The target is the Olee1-like protein of silver birch, Betula pendula. Its site consists mostly of loops, with short stretches of strand and helix, and mixes hydrophobic and charged side chains. The binder is an antibody Fv.

Target: ESRFFVEGKVYCDNCRTQFVTKLSTYMKGAKVSLECRNREGGTLIYSSDSETDKSGTYRIPVDGDHEEEICEIALKKSSDPDCSEVSKDPFLKKSARISLTKNNGISTPVRLANPLGFMKKKPLPECAKALRELGMNPDDVIQ

Starting Fv: VH: QVQLVQSGAEVKKPGASVKVSCKASGYTSTRELVHWVRQAPGQGLEWMGYIYTNKGSTKYNEKFRGKATMTSDTSASTAYMELSSLRSDDTAVYYCARTVIPIGELDYWGQGTTVTVSS VL: DIVMTQSPSTLSASVGDRVTITCKASQDIFRQLAWYQQKPGKAPKLLISDGDELQSGVPSRFSGSGSGTEFTLTISSLQPDDFATYFCQQYHYILITFGQGTKLEIK

Predicted complex (target, then binder):
């Protein structure tokens, strides 16, 4: 029986910052995969594909307890050719890890993953102002 | 592999200033932020601000604006934090720590610098 | 500012016990939360990022969970080396904030 529901959002990273801003837009039809691998050898144990709805949200029912595995949501395919780049920076996370076990003190079956984003080819002109409103220097965070 | 090494402990009188250094070594990214975190005796951790060491841009917790000044020397891979007009309640351990842009977890920490302000 | 509230403030437990520490955020931070271990006289050490990502070199008895506003750190079988103070930290916004800490005492 399903014990968990993994939810998360996929966004277009309109500012090429690798985090959600007010200029980010959620993407319908983006494809993601939940992948759980054993800790020892990294062998794929569990996999489930999904696609985002109109709000940019995916929801994946997951059977069983995966305490002994490392589970991640990974981006698979963008629905927008102008917003389809995945960062190649080795220091940035390309996936969202998620804990799928009842042995962690969390009682609800819904587990929210961090949002993941495809990068727009070029940042929007408005990005610099938006980032300054967050107290950031745009030159420090726009890729 | 990344290491942050801070300058040694300081004992100061009220009204003085102190400059703490934080030298990075090992593999580093051009996209690193150095954060400064204060821990008063027996207390928790308090974020003071960061400096983007490659560019020198800064962001301060407003509580410490005017008290702390953060600078960097890119050629020496060193960040600095100067505290001015010291008071006894500035007595604390001051840590530097880093994150790679964007803002995130603090994956490497310096060993801490104890600043003691006493009359 | 996002306020991070930890509970309990102090926890006493025996070697082999399963212990759980809770961190609540004053607003939704998704999973943008880290856990740190700090031993007396030492700098904090990053244990867990993004709510549940175990850092390299951290024993598998540590685990994190949660999202939104409520997060837990669990030690499945407490060891003597786990005596420390534990902090959570949000990084959803630039004004990062820490929880007040939980001191774990081993009997």
């Amino acid at each position: 029986e399903s014990r968990f529901f993994v939810e998360g959002k996929v966004y277009c990273d309109n500012c090429r910052t690798q985090f959600v801003t007010k200029l980010s837009t959620y993407m319908k039809g983006a494809k993601v995969s939940l992948e759980c691998r054993n800790r020892e050898g990294g062998t794929l144990i569990y996999s489930s594909d999904s696609e985002t709805d109109k709000s940019g949200t995916y929801r994946i029912p997951v059977d069983g307890d995966h305490e002994e595995e490392i589970c991640e949501i990974a981006l698979k395919k963008s629905s927008d050719p102008d917003c389809s780049e995945v960062s190649k920076d080795p220091f940035l996370k390309k996936s969202a890890r998620i804990s799928l076990t009842k042995n962690n003190g969390i009682s609800t079956p819904v587990r929210l993953a961090n949002p993941l984003g495809f990068m727009k080819k070029k940042p929007l002109p408005e990005c610099a102002k938006a980032l300054r409103e967050l107290g950031m220097n745009p030159d420090d965070v726009i890729q | 592999q990344v290491q942050l090494v801070q300058s040694g402990a300081e004992v100061k009188k009220p009204g003085a200033s102190v400059k703490v250094s934080c030298k990075a070594s090992g593999y580093t990214s051009t996209r690193e932020l150095v954060h400064w975190v204060r821990q008063a005796p027996g207390q928790g951790l308090e974020w003071m601000g960061y400096i983007y060491t490659n560019k020198g841009s800064t962001k301060y917790n407003e509580k410490f604006r005017g008290k702390a000044t953060m600078t960097s020397d890119t050629s020496a891979s060193t960040a600095y934090m100067e505290l001015s007009s010291l008071r006894s309640d500035d007595t604390a351990v001051y840590y530097c720590a880093r994150t790679v842009i964007p803002i995130g977890e603090l994956d490497y920490w310096g060993q801490g610098t104890t600043v003691t302000v006493s009359s | 500012d996002i306020v991070m509230t930890q509970s309990p403030s102090t926890l006493s437990a025996s070697v082999g016990d399963r212990v759980t520490i809770t961190c609540k955020a004053s607003q939704d931070i998704f999973r943008q939360l880290a856990w740190y271990q700090q031993k007396p006289g030492k700098a904090p050490k990053l244990l867990i990022s993004d709510g549940d990502e175990l850092q390299s070199g951290v024993p598998s008895r540590f685990s994190g969970s949660g999202s939104g506003t409520e997060f837990t750190l669990t030690i499945s079988s407490l060891q003597p080396d786990d005596f420390a103070t534990y902090f959570c930290q949000q990084y959803h916004y630039i004004l990062i904030t820490f929880g007040q800490g939980t001191k774990l005492e081993i009997k």

All structures and binding effects here come from computation, and none has been measured. H: and L: mark the binder's heavy and light chains, target residues have no prefix, and numbering is sequential along each chain. Each variant is compared with the reference, the best design so far.

## Variant 1

What does H:K59Y/L:F30H do to the starting design? The predicted effect is negative. H:K59 touches only G135, whereas tyrosine also reaches M136 and N137 and hydrogen-bonds to the R132 backbone. L:H30 keeps phenylalanine's contact with P115. However, the pose shifts and L:R31 loses its backbone hydrogen bond to N114, which may outweigh the gains.

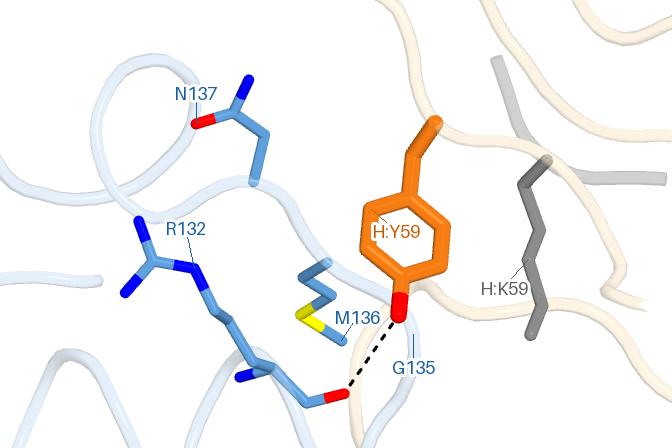
H:K59Y, with the old side chain gray, the new one orange, and target residues R132, G135, M136 and N137 blue. These views use one predicted model apiece and draw its polar contacts as dashes; the text follows the consensus of the predictions, so the two can differ.

## Variant 2

How does H:Y52N/H:S57G fare in CDR-H2? Its predicted effect is neutral. Glycine gives up serine's hydrogen bond to D140, while H:N52 supplies one and still lies against that residue, so the changes plausibly cancel.

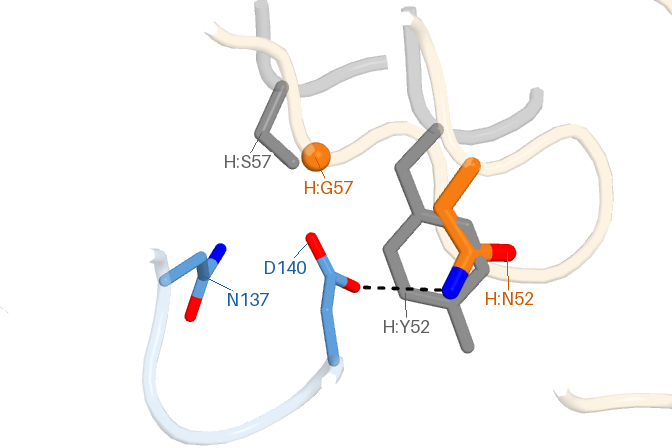
H:Y52N/H:S57G beside N137 and D140.

## Variant 3

What follows from H:I103G/L:S49Q/L:D52Q? The prediction is essentially unchanged. All three original residues only graze the target. In a different pose, L:Q49 hydrogen-bonds to R97 and L:Q52 meets I106, while H:G103 stays marginal. New contacts need not bring a net gain.

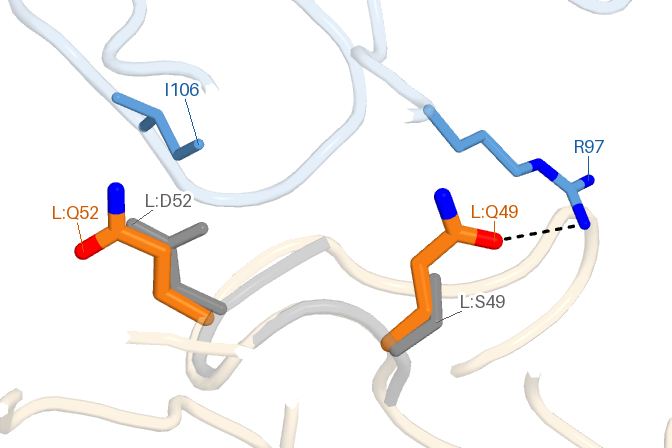
L:D52Q/L:S49Q near R97 and I106, with the old binder overlaid on the new pose.

## Variant 4

Does H:Y52K/H:I101E/H:P102F/L:F30S alter predicted binding? The effect is about neutral. H:K52 adds a salt bridge to D140, and H:F102 keeps F19 while trading Q18 and L92 for M136 and D140. H:E101 remains peripheral. Possibly offsetting the bridge, the small L:S30 retains little contact with P115, and H:S57 loses its D140 hydrogen bond as the pose shifts.

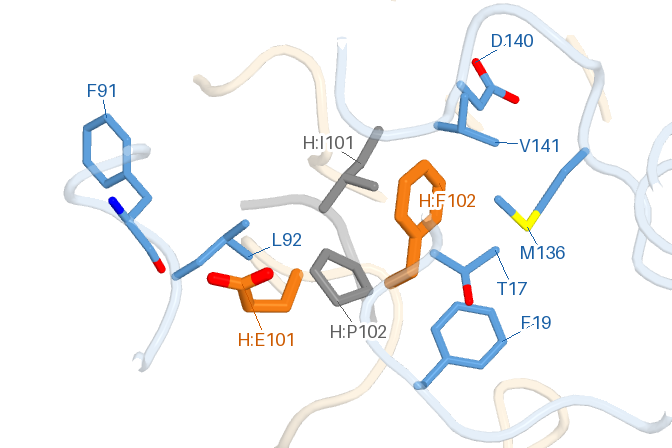
H:P102F/H:I101E among F19, F91, L92, M136 and D140.

## Variant 5

What about L:R31A/L:Q32M/L:I94F? The predicted effect is positive, and this becomes the reference. Alanine sheds arginine's packing and its hydrogen bonds to the R97 and L112 backbones, but keeps its own backbone bond to N114. L:M32 only brushes N114 and P115. In CDR-L3, L:F94 spans F19 and M136, where isoleucine reaches M136 alone. An aromatic ring probably suits that hydrophobic pair, though the three edits share the credit.

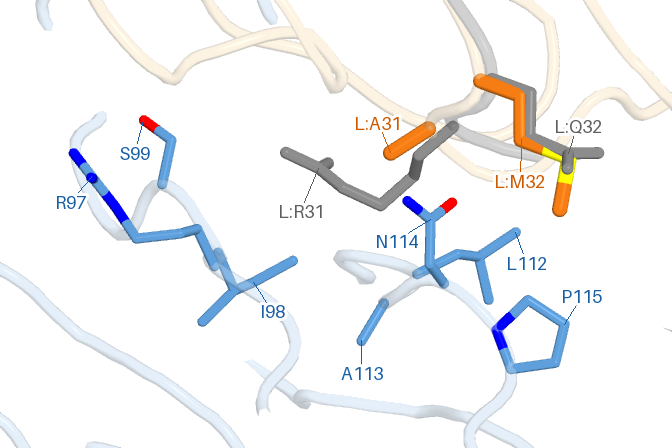
L:R31A/L:Q32M facing R97, L112, N114 and P115.

## Variant 6

How does the site respond to H:K55Y/H:I101F/L:A31I? The predicted effect is strongly negative. Each residue gains packing: H:Y55 on D140, H:F101 on F19 and M136 besides V141, and L:I31 along L112 to N114. Yet the pose shifts, H:Y52 leaves D140, and the backbone bond from L:A31 to N114 disappears. The added bulk may unseat the binder.

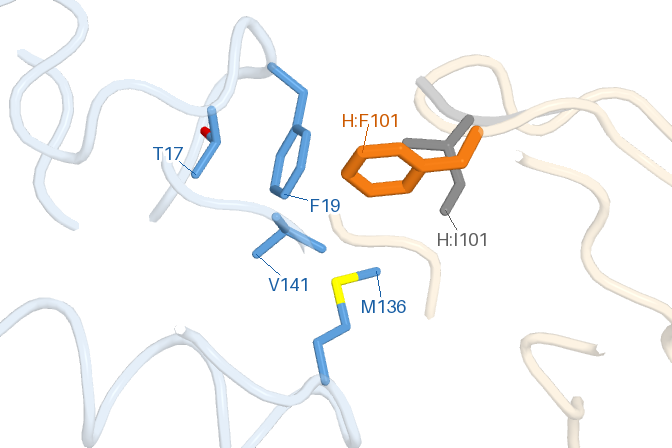
H:I101F near F19, M136 and V141, with the old binder superimposed on the new pose.

## Variant 7

Where does H:T58H/L:E53W lead? To a neutral prediction. H:H58, like threonine, hardly reaches G135. L:W53 gives up the K93 salt bridge but rests against I70 as well as R97, so packing may compensate for the lost charge pair.

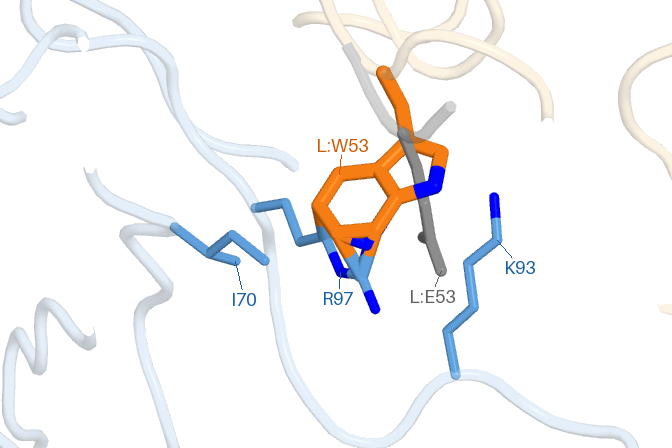
L:E53W with I70, K93 and R97.

## Variant 8

What comes of H:R31H/H:Y50S/L:A31L/L:D52T? The predicted effect is again neutral, although the pose differs. Both heavy-chain positions have little contact before or after, and L:T52 meets I106 where aspartate meets R97. L:L31 adds packing on L112 and keeps the N114 backbone bond, suggesting that this position can accommodate a larger residue.

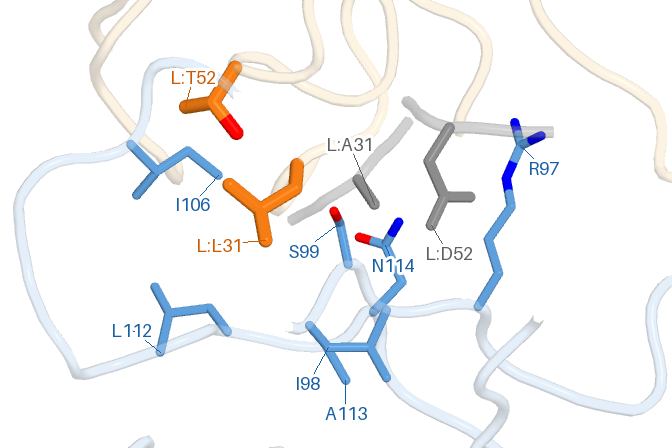
L:A31L/L:D52T alongside R97, I106, L112 and N114.

## Variant 9

Does H:T99S/H:V100Y matter in CDR-H3? The predicted effect is positive, and both edits join the reference. Neither original residue holds a lasting contact, nor does H:S99, but H:Y100 reaches F91. This aromatic pairing is the likeliest explanation, although serine could contribute through loop shape.

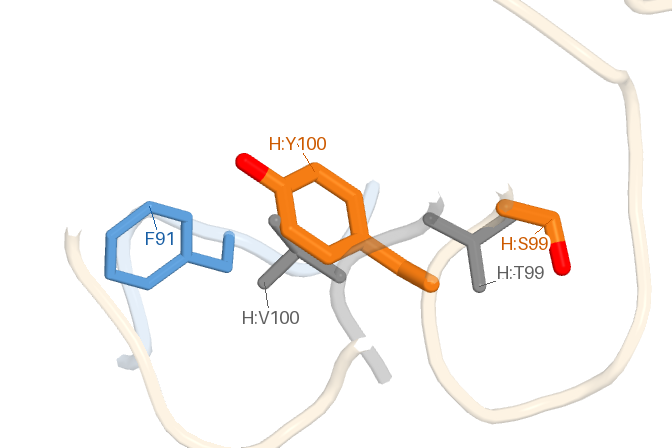
H:V100Y/H:T99S next to F91.

## Variant 10

How does H:Y100I/L:M32S/L:D52Q/L:Y93L compare? Its predicted effect is negative. H:I100 still touches F91, without a ring. L:S32 exchanges packing on N114 and P115 for another hydrogen bond, and L:Q52 replaces a salt bridge to R97, present in this reference, with bonds to the backbone from R97 to S99. L:L93 gains V20, but L:F94 loses F19 and L134. The new hydrogen bonds may not repay the lost charge pair and hydrophobic contact.

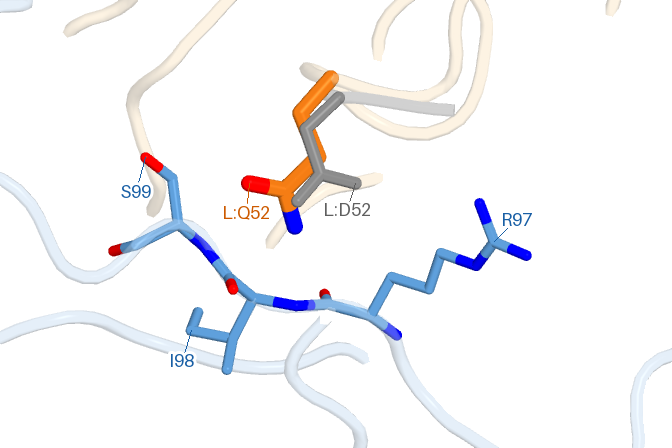
L:D52Q beside R97, I98 and S99.

## Variant 11

What happens with H:R31V/H:Y52N/H:I103L/L:D52W? The effect is predicted to be negative. H:V31 drops the salt bridge to D89, and L:W52 drops the one to R97, despite lying along R97 to S99. H:N52 adds a hydrogen bond to D140, H:L103 stays out of contact, and the pose shifts. The missing bridges are a plausible cause.

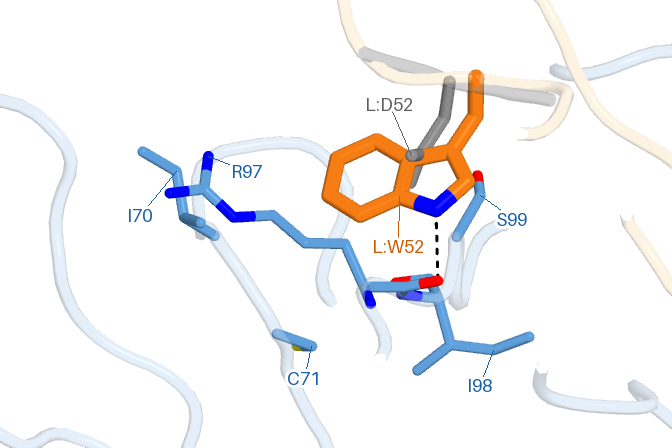
L:D52W with I70, R97, I98 and S99.

## Variant 12

And H:Y52E/H:Y100L/L:D52Y? Here the predicted effect is strongly negative. H:E52 loses tyrosine's contact with D140, perhaps because like charges repel. H:L100 still meets F91, while L:Y52 trades the R97 salt bridge for hydrogen bonds to the target backbone. In the shifted pose, the bridge between H:R31 and D89 also breaks.

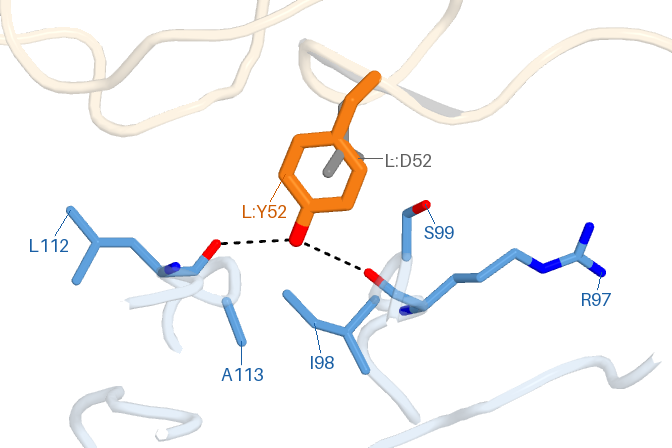
L:D52Y near R97, S99 and L112, with the old binder placed on the new pose.

## Variant 13

What does H:V34I/H:S57G/H:P102R/L:E53N bring? A strongly positive predicted effect, making it the reference. H:I34, like valine, has no stable contact, and H:G57 just skims G135. H:R102 keeps proline's contact with F19 but loses L92, while L:N53 stays on R97 without the K93 salt bridge. These contacts do not explain so large a gain. The loops may settle better, since H:Y52 now also reaches M136 and V141, and H:R31 lies against D140.

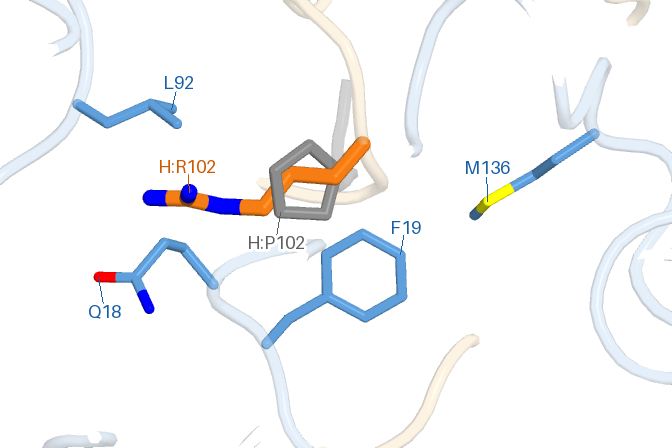
H:P102R among Q18, F19, L92 and M136.

## Variant 14

Does H:N54R/H:R102W tip the balance? The predicted effect is neutral. H:R54 swaps a backbone hydrogen bond to N137 for a D140 salt bridge, and H:W102 covers T17, L92 and V141 besides F19. Meanwhile H:Y52 loses M136 and V141, which may cancel those gains.

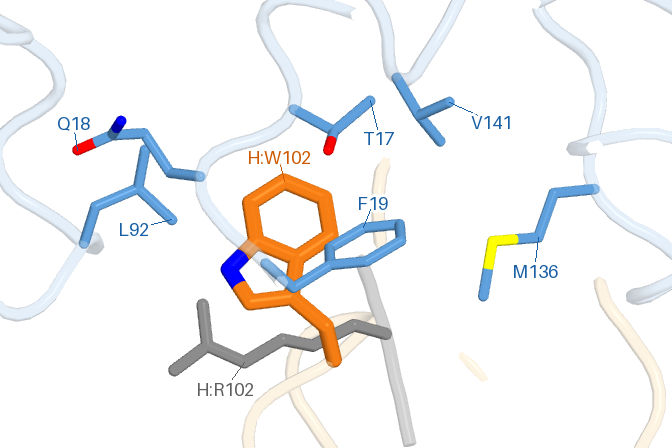
H:R102W with T17, F19, L92 and V141.

## What the predictions favor

Variant 13 is best overall, with predicted binding far better than at the start. It carries H:V34I/H:S57G/H:T99S/H:V100Y/H:P102R and L:R31A/L:Q32M/L:E53N/L:I94F.

Final Fv: VH: QVQLVQSGAEVKKPGASVKVSCKASGYTSTRELIHWVRQAPGQGLEWMGYIYTNKGGTKYNEKFRGKATMTSDTSASTAYMELSSLRSDDTAVYYCARSYIRIGELDYWGQGTTVTVSS VL: DIVMTQSPSTLSASVGDRVTITCKASQDIFAMLAWYQQKPGKAPKLLISDGDNLQSGVPSRFSGSGSGTEFTLTISSLQPDDFATYFCQQYHYFLITFGQGTKLEIK

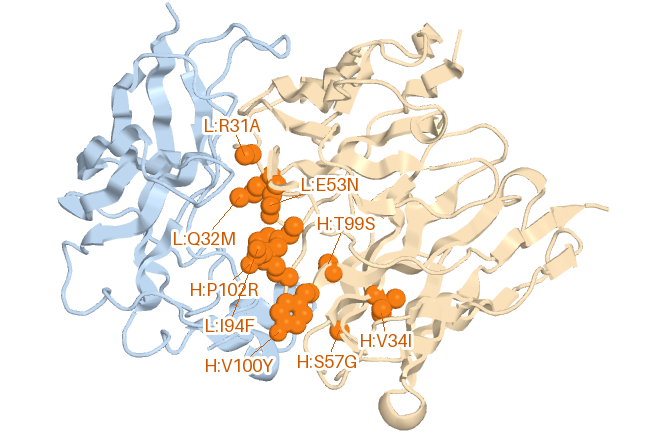
The final complex, with the target pale blue, the binder pale orange, and side chains that differ from the start as orange spheres.

Because the edits come in groups, preferences at single positions are inferences. The predictions favor aromatic or hydrophobic side chains against the target's nonpolar patches: H:Y100 on F91, L:F94 on F19, L134 and M136, H:Y52 on M136 and V141, H:I101 on V141, and L:F30 and L:M32 on P115. They also favor complementary charges, with H:R31 at D89, H:E105 and L:D50 at K93, and L:D52 at R97. The backbones of L:A31 and L:M32 hold N114, while H:102 tolerates quite different side chains against F19.

The predictions disfavor an acid at H:52 near D140, and combinations that break the backbone bond from L:31 to N114. Replacing L:D52 is tolerated early, but once it bridges to R97, every variant that removes it has a negative predicted effect. Extra bulk is best avoided where it displaces these contacts.